Researcher: The target is a regulatory protein from Pseudomonadota, with the sequence: MRYSPEALMAFVETVSCGSFSAAARRLRKSQSTISTAIAHLEADLGFSLFDRSSRQPVLTEEGKRVLSYVQAILSASDRLDEVALTLSGETEARLTFVLSDTLHPDSLEELMVAV

The starting antibody Fv, numbered sequentially along each chain, is: VH: EVHLVESGGGLVQPGRSLRLSCAASGFTFDTLSMHWVRQAPGKGLEWVSDIDVYDGSTGYADSVKGRFTVSRDNAKNSLYLQMNSLRGEDTAIYYCAKVGRGKHSSYSHAMDVWGQGTTVTVSS VL: DIQMTQSPILLSASVGDRVTITCRASQSVYLFLNWYQQRTNGSPRLLIYAASNLASGVPSRFSGSGSGTDFTLTINSLQPDDEADYYCQQAYPAHPLTFGAGTRLEIK

Co-folded model of the target and the binder:
Amino acid sequence: MRYSPEALMAFVETVSCGSFSAAARRLRKSQSTISTAIAHLEADLGFSLFDRSSRQPVLTEEGKRVLSYVQAILSASDRLDEVALTLSGETEARLTFVLSDTLHPDSLEELMVAV
Amino acid sequence: EVHLVESGGGLVQPGRSLRLSCAASGFTFDTLSMHWVRQAPGKGLEWVSDIDVYDGSTGYADSVKGRFTVSRDNAKNSLYLQMNSLRGEDTAIYYCAKVGRGKHSSYSHAMDVWGQGTTVTVSS
Amino acid sequence: DIQMTQSPILLSASVGDRVTITCRASQSVYLFLNWYQQRTNGSPRLLIYAASNLASGVPSRFSGSGSGTDFTLTINSLQPDDEADYYCQQAYPAHPLTFGAGTRLEIK
């Protein structure tokens, strides 16, 4: 992935908190680390995400449009984590049951769909 | 399984103090933000206070600033709300709630687990 | 502070119906908007976070949409257990967080 997860989190947390320093505290990073990560993301995108003419970070029009895509990426990452935990638990239980009995193709398809 | 249990509610007279507790289990308390939210009888939800579990920073609704203090004890997995100078308008069910661990739910302050609530009645 | 206006205040519908509850913010909250369900004598339950993301364990008949100032919670194919109060909550700015006044959904 072209964009680091850390930079995406730094962007959204700064929007949520309304300041770089608050986002840094929330993410357990220094303010300079957060600011640098966002600056690298802006360089990779080719435009600014924040208007820095004010004391508080204000989204640019580009930033507003990017925000929903970044939120979608982070949401998909959270969903993957949830599914992975569920499948690890379900897979162990289902594999134990299947190894002690008969495997049915519809059961495997059902498991994959439930994810 | 994450579980939150509030306690410490009761009937008190105006001007008095009360301390609410929220016992947490099933998660590492020191890695999540926690909130107090109240609901007056027959009314909607009202945010009261939060505490950032990591750095201990706090926030308060204007209606309770200077009177209420949120705190935590990570060793006991407990959240507290010290309520001083209680008024009739503080009468409510008080819930504690935790913010979800997911990146998306965390930055949106989405409260994914709530306790059962404890009732505070402030009346002469 | 951000004011959150929910409508309708009261909604009556039948099992199987599709219903829509709206939430309007007094200024843009972008996608920082959550929806909660509260059944009678129950605690609030998270349904939707960040405008459109379904919370864990919530049936797919619930969905959220919107951004900025206008948000919608949609319930497809109502079930009897959907009878509840519904609240939106904004988190931009995070201090203070604010809730809508609620929508009461009654099932006929």
């Amino acid at each position: 992935m072209r964009y680091s997860p850390e930079a995406l989190m730094a962007f959204v947390e700064t929007v949520s908190c309304g300041s770089f320093s608050a986002a840094a505290r929330r993410l357990r990073k220094s303010q300079s680390t957060i600011s640098t990560a966002i600056a690298h993301l802006e360089a990779d995108l080719g435009f600014s995400l924040f208007d820095r003419s004010s004391r508080q970070p204000v989204l640019t029009e580009e930033g507003k449009r990017v925000l929903s895509y970044v939120q979608a990426i982070l949401s998909a990452s959270d969903r993957l984590d949830e599914v992975a935990l569920t499948l690890s638990g379900e897979t162990e239980a289902r594999l134990t049951f299947v190894l002690s009995d008969t495997l049915h193709p519809d059961s495997l398809e059902e498991l994959m769909v439930a994810v | 399984e994450v579980h939150l249990v509030e306690s410490g509610g009761g009937l008190v007279q105006p001007g008095r103090s009360l301390r609410l507790s929220c016992a947490a289990s099933g998660f590492t308390f020191d890695t999540l933000s926690m909130h107090w939210v109240r609901q007056a009888p027959g009314k909607g939800l009202e945010w009261v206070s939060d505490i950032d579990v990591y750095d201990g920073s706090t926030g308060y609704a204007d209606s309770v600033k200077g009177r209420f203090t949120v705190s935590r004890d990570n060793a006991k997995n407990s959240l507290y709300l010290q309520m001083n100078s209680l008024r009739g308008e503080d009468t409510a069910i008080y819930y504690c709630a935790k913010v979800g661990r997911g990146k998306h739910s965390s930055y949106s302050h989405a409260m994914d687990v709530w306790g059962q609530g404890t009732t505070v009645t402030v009346s002469s | 502070d951000i004011q959150m206006t929910q409508s309708p205040i009261l909604l009556s519908a039948s099992v199987g119906d599709r219903v829509t509850i709206t939430c309007r913010a007094s200024q843009s909250v972008y996608l920082f908007l959550n929806w909660y369900q509260q059944r009678t004598n129950g605690s609030p339950r998270l349904l939707i976070y960040a405008a459109s993301n379904l919370a864990s364990g919530v049936p797919s008949r619930f969905s959220g949409s919107g951004s900025g100032t206008d948000f919608t919670l949609t319930i497809n194919s109502l079930q009897p257990d959907d009878e509840a109060d519904y609240y939106c909550q904004q988190a931009y700015p995070a201090h203070p967080l604010t809730f809508g006044a609620g929508t009461r959904l009654e099932i006929k």

Modeller: Every structure and outcome here is a computer prediction, with nothing measured in a lab.

Researcher: What does tyrosine in place of VH Ser105 do?

Modeller: Predicted binding is essentially unchanged. This CDR-H3 serine only grazes the target's Asp78, and the much larger tyrosine only grazes its Glu82. VH Asp52 gains a salt bridge to target Arg26, without evident benefit. The starting design remains the template.

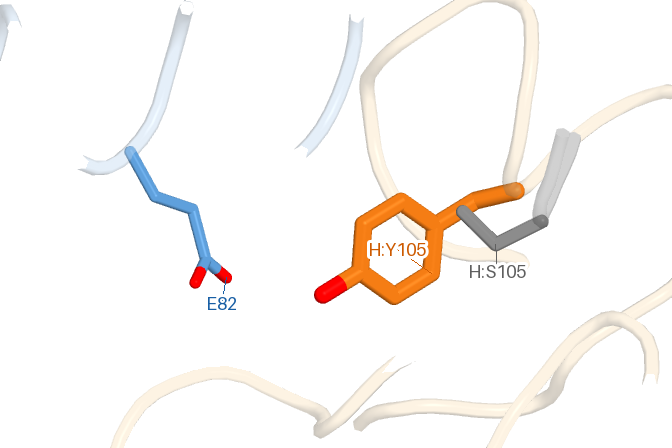
Tyrosine (orange) in place of VH Ser105 (gray), with the target's Glu82 (blue). Dashes in these pictures mark polar contacts in a single prediction; the text goes by what most predictions agree on, which may be fewer bonds.

Researcher: What about proline in place of VH Asp55, with aspartate in place of VL Tyr92?

Modeller: Predicted binding is sharply reduced. In the template, Asp55 forms a salt bridge with target Arg25, and Tyr92 rests against target Val15. The variant has no reliable placement, so its contacts are unknown. Losing a charge pair or putting a charge beside a nonpolar valine could each be responsible.

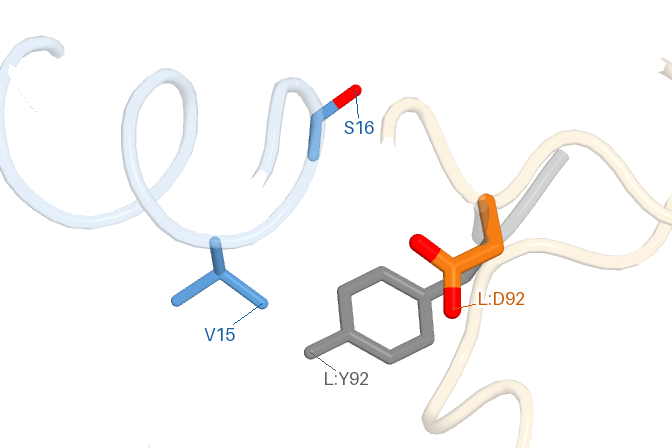
Aspartate in place of VL Tyr92, overlaid on the template's pose, with target Val15 and Ser16.

Researcher: And glutamine in place of VL Ala94?

Modeller: That variant is less likely to bind, by the model. The CDR-L3 alanine just brushes target Ser16, and with glutamine the docking becomes uncertain. There may be little room for a longer side chain.

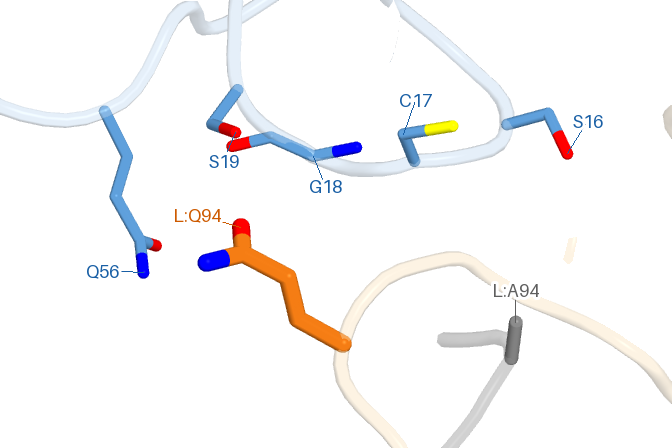
Glutamine in place of VL Ala94, overlaid on the template's pose, with target Ser16, Cys17 and Gly18.

Researcher: Suppose VH takes threonine in place of Tyr54 and proline in place of Asp55?

Modeller: Predicted binding stays about level, and the template stands. Tyr54 lies against target Arg28 and hydrogen-bonds to it, whereas threonine merely skims target Arg25. Proline makes no lasting contact, and VH Ser106 loses its backbone hydrogen bond to target Arg26. These CDR-H2 contacts seem dispensable, which points suspicion for the earlier drop toward the VL Tyr92 mutation.

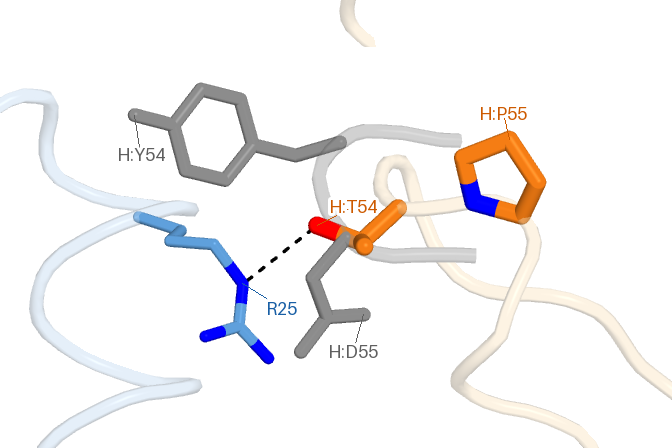
Threonine and proline in place of VH Tyr54 and Asp55, with target Arg25 and the template overlaid on the variant's pose.

Researcher: How does tryptophan in place of VL Tyr30 fare, alongside glycine in place of VL Ser56?

Modeller: It is a much poorer predicted binder, with no dependable pose. Tyr30, in CDR-L1, nestles against the target's Leu59, Lys64 and Leu67, while Ser56 hardly reaches its Glu82. That makes the bulkier ring the likelier cause, though the pair cannot establish it.

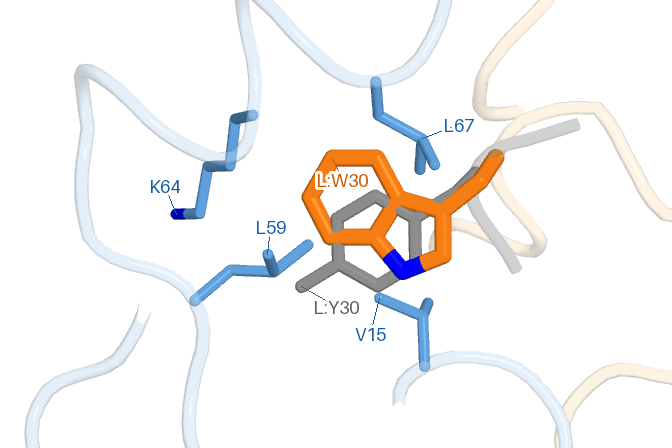
Tryptophan in place of VL Tyr30, with target Val15, Leu59, Lys64 and Leu67.

Researcher: What happens with glycine in place of VH Ser33 and lysine in place of VL Tyr92?

Modeller: The variant is far less likely to bind, by the model, and cannot be placed with confidence. Ser33 has only a glancing contact with target Arg26, while Tyr92 covers target Val15. Both charged replacements for Tyr92 accompany large drops, suggesting that the valine prefers an uncharged ring, but neither comes alone.

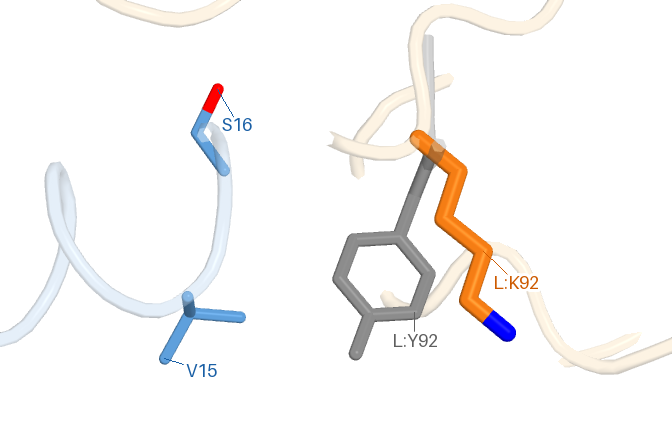
Lysine in place of VL Tyr92, overlaid on the template's pose, with target Val15 and Ser16.

Researcher: And arginine in place of VH Asp52?

Modeller: Predicted binding is greatly reduced, and no clear pose emerges. Asp52 sits just within reach of target Arg26. Arginine would bring a long, positive side chain toward another, so repulsion and crowding are plausible causes.

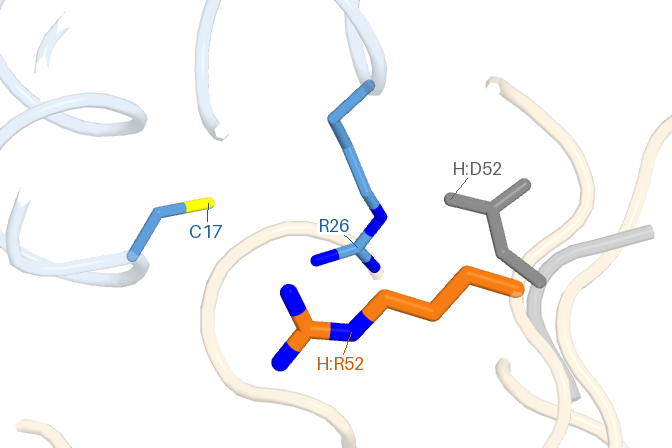
Arginine in place of VH Asp52, overlaid on the template's pose, with target Cys17 and Arg26.

Researcher: What about serine in place of VL Tyr30?

Modeller: This is a poorer predicted binder, again of uncertain placement. Serine keeps a hydroxyl but is probably too small to cover target Leu59, Lys64 and Leu67 as the ring does.

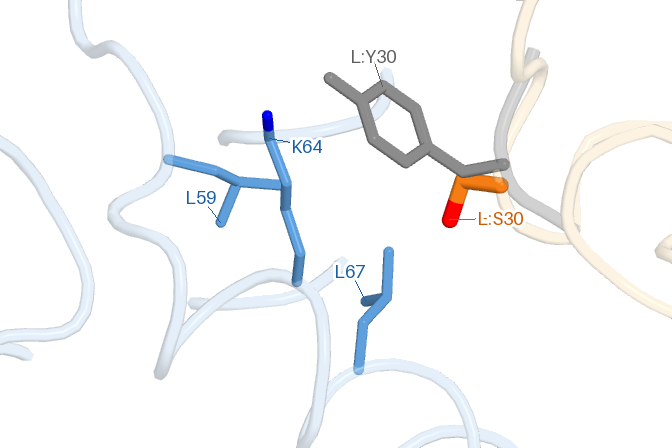
Serine in place of VL Tyr30, with target Leu59, Lys64 and Leu67.

Researcher: What does glutamine in place of VH His104 do?

Modeller: Predicted binding is improved, and this variant becomes the template. Histidine lies against target Leu74, Ser75 and Asp78. Glutamine shifts that packing to Gln71, Leu74 and Ser75, keeping the backbone hydrogen bond to Asp78. VH Lys103 and Asp52 gain salt bridges to target Asp78 and Arg26, respectively. VH Tyr107 trades target Gln71 for Glu13, and VH Ser106 loses its backbone bond to Arg26. A flexible, neutral side chain may let CDR-H3 settle better along the helix.

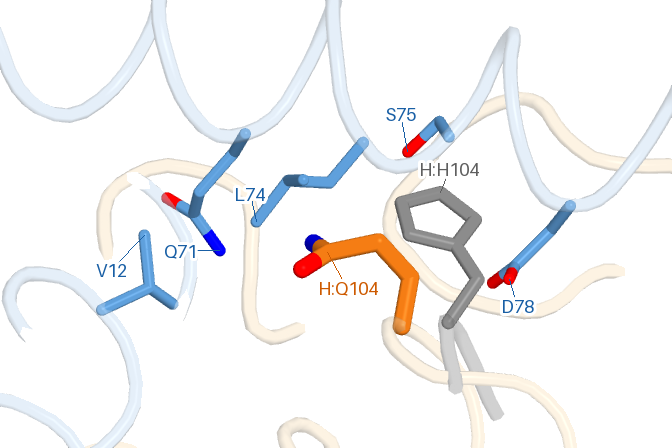
Glutamine in place of VH His104, with target Gln71, Leu74, Ser75 and Asp78 and the earlier binder overlaid on the variant's pose.

Researcher: And threonine in place of VH Lys103?

Modeller: By the model, it is less likely to bind. Lysine runs along target Met9 and Leu74, hydrogen-bonds to Ser77 and forms salt bridges with Asp78 and Asp81. Threonine retains only the Leu74 contact and the backbone bond to Asp78, and VH Ser106 lets go of target Arg26. This acidic patch appears to reward both length and positive charge.

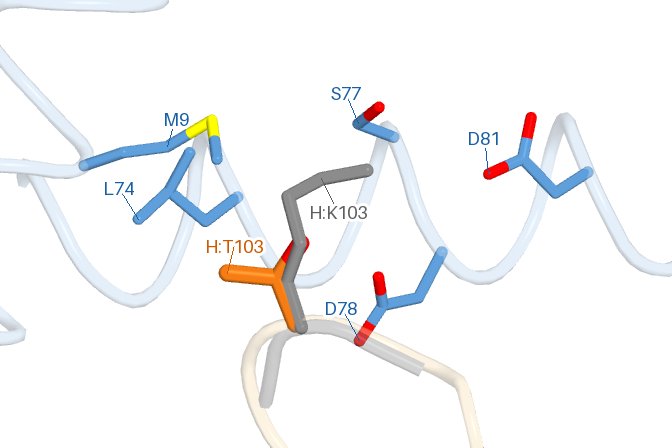
Threonine in place of VH Lys103, with target Met9, Leu74, Ser77, Asp78 and Asp81.

Researcher: How about proline in place of VH Ser106?

Modeller: Predicted binding is reduced. Serine hydrogen-bonds to target Arg26, which proline, lacking a hydroxyl, scarcely meets. VH Lys103 adds packing against target Ser77 and Asp78, and VH Gln104 bonds to the backbone of target Gln71, but these apparently do not compensate.

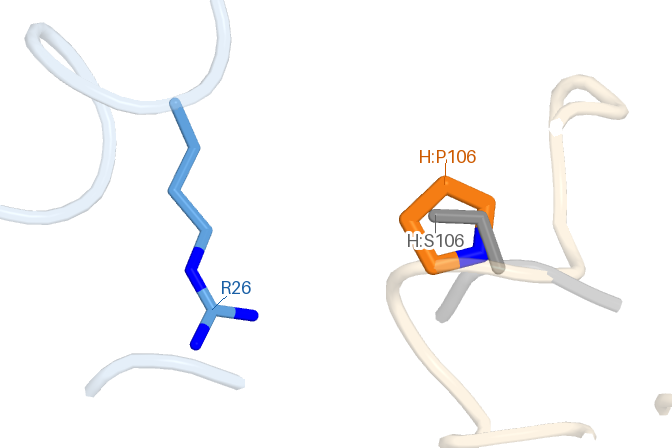
Proline in place of VH Ser106, with target Arg26.

Researcher: What does tryptophan in place of VL Tyr30 do on its own?

Modeller: It gives a far poorer predicted binder. Tyrosine in this template contacts target Lys64 and Leu67, and tryptophan reaches both plus Leu59. The contacts do not explain the drop, so touching more of the target is no guarantee of a better design.

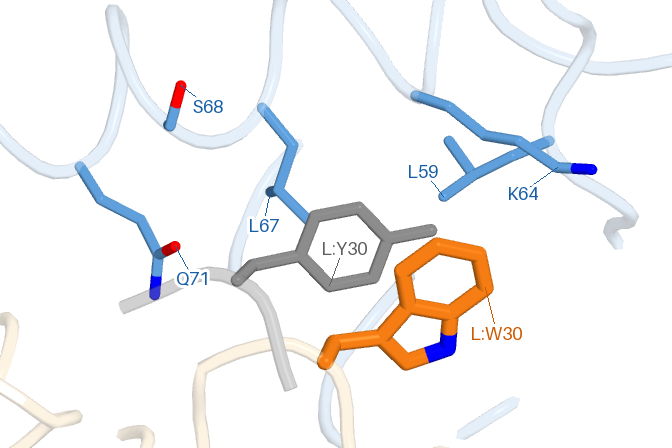
Tryptophan in place of VL Tyr30, with target Leu59, Lys64, Leu67 and Ser68.

Researcher: And glutamine in place of both VH Tyr54 and VL Tyr30?

Modeller: The pair reduces predicted binding. At VH position 54, glutamine keeps the packing against target Arg26 and exchanges packing on Arg28 for a hydrogen bond. At VL position 30, it keeps target Leu67 but loses Lys64, while VL Phe32 slips off target Val12. Earlier variants make the VL mutation the stronger suspect, without isolating it.

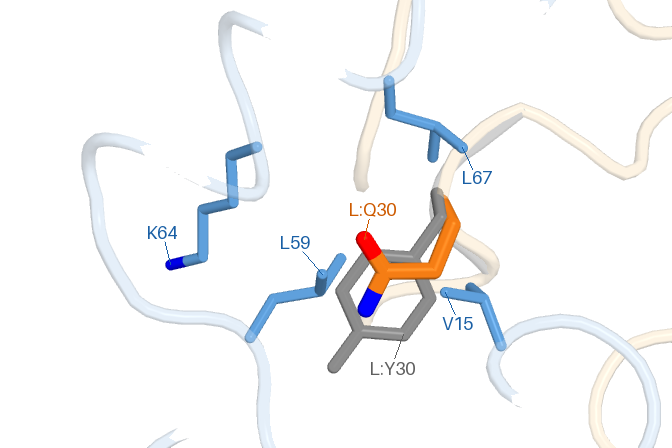
Glutamine in place of VL Tyr30, with target Leu59, Lys64 and Leu67 and the template overlaid on the variant's pose.

Researcher: What about alanine in place of VH Tyr107?

Modeller: This is a better predicted binder, and it takes over as the template. Alanine gives up the ring's packing against target Val12 and Glu13 but preserves the backbone hydrogen bond to Ser16. VH Asp52 and Val53 now press against target Arg26, and the backbone of VH Ser105 bonds to target Asp78, although VH Lys103 loses its salt bridge there. Removing bulk may let the neighbouring residues fit more closely.

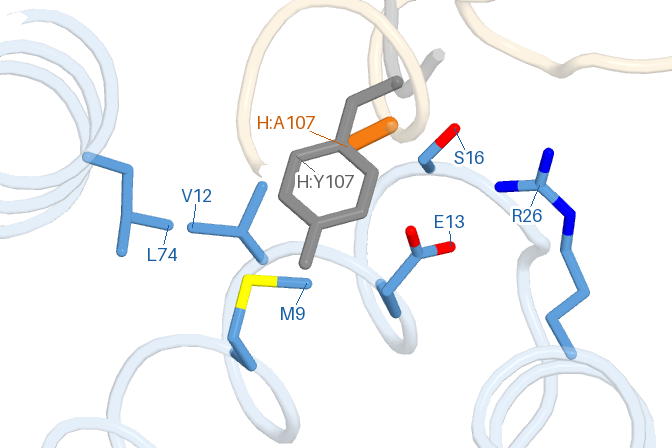
Alanine in place of VH Tyr107, with target Val12, Glu13, Ser16 and Arg26.

Researcher: And aspartate in place of VH Tyr54?

Modeller: Predicted binding is about the same, so the tyrosine stays. Packing against target Arg28 gives way to a salt bridge with it. That loop arginine seems to accept either kind of partner.

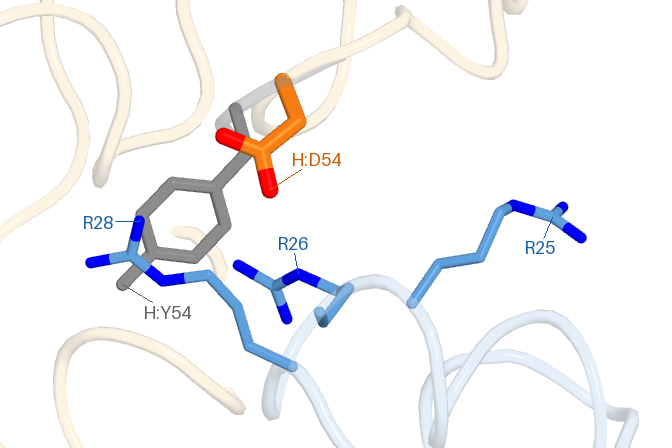
Aspartate in place of VH Tyr54, with target Arg25, Arg26 and Arg28.

Researcher: How does arginine in place of VH Gln104 fare?

Modeller: It is much less likely to bind, by the model, and its pose is unresolved. Glutamine fits against target Gln71, Leu74 and Ser75. Despite the target's nearby Asp78, arginine may be too long for that space, or unwelcome beside the positive VH Lys103.

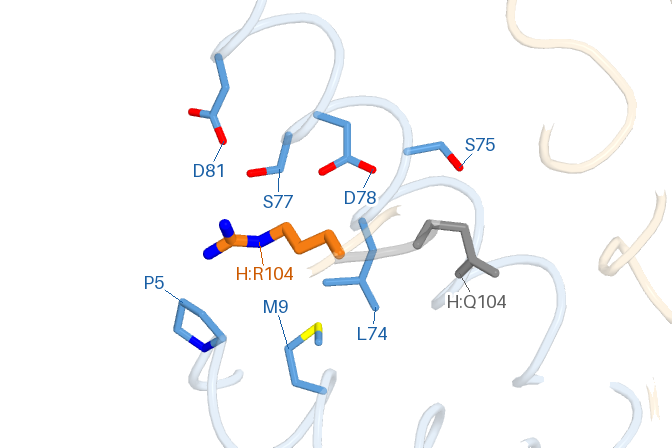
Arginine in place of VH Gln104, with target Leu74, Ser75, Asp78 and Asp81.

Researcher: What about arginine in place of VL Leu31, with serine in place of VL Ala91?

Modeller: Together they improve predicted binding, and both enter the template. Leucine contacts target Ser68 and Gln71, whereas arginine keeps only Ser68. Ala91 brushes target Ser16, and serine has no consistent contact. Nothing here accounts for the gain, and neither mutation can be credited alone.

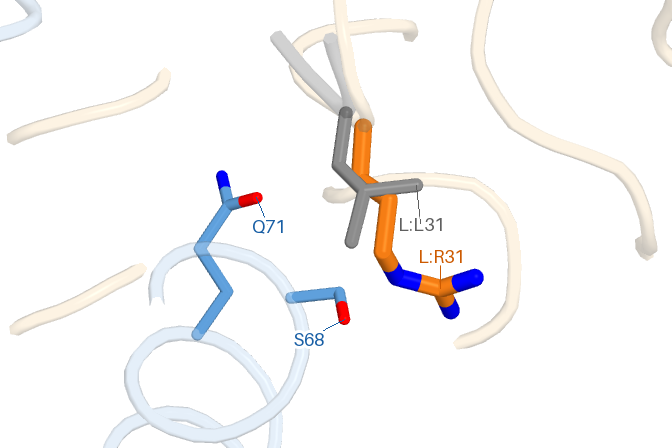
Arginine in place of VL Leu31, with target Ser68 and Gln71.

Researcher: Which design is best overall?

Modeller: That template, carrying VH Gln104 and Ala107 with VL Arg31 and Ser91. It is a far better predicted binder than the starting design, with a confidently modelled interface. Its sequence is: VH: EVHLVESGGGLVQPGRSLRLSCAASGFTFDTLSMHWVRQAPGKGLEWVSDIDVYDGSTGYADSVKGRFTVSRDNAKNSLYLQMNSLRGEDTAIYYCAKVGRGKQSSASHAMDVWGQGTTVTVSS VL: DIQMTQSPILLSASVGDRVTITCRASQSVYRFLNWYQQRTNGSPRLLIYAASNLASGVPSRFSGSGSGTDFTLTINSLQPDDEADYYCQQSYPAHPLTFGAGTRLEIK

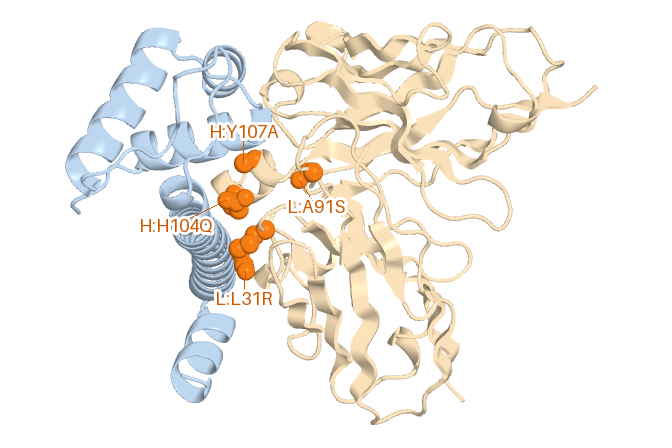
The final complex, with the target pale blue, the binder pale orange and the mutated side chains as orange spheres.

Researcher: So what does this target want from a binder?

Modeller: The predictions favor a CDR-H3 with a long, positive side chain at VH 103, reaching target Asp81, and neutral glutamine at VH 104, against target Gln71, Leu74 and Ser75. Backbone hydrogen bonds tie this loop to target Asp78 and Ser16, and small alanine suits VH 107 better than tyrosine. Target Arg26 is best served by aspartate at VH 52 and serine at VH 106, while VH 54 and 55 appear tolerant.

In VL, they favor tyrosine at position 30 over target Leu59, Lys64 and Leu67. Phe32 and Tyr92 supply aromatic cover for target Val15, and Arg31 and Ser91 are supported only as a pair.

They argue against arginine at VH 52 or 104, threonine at VH 103, proline at VH 106, tryptophan or serine at VL 30, glutamine at VL 94 and, less certainly, a charge at VL 92.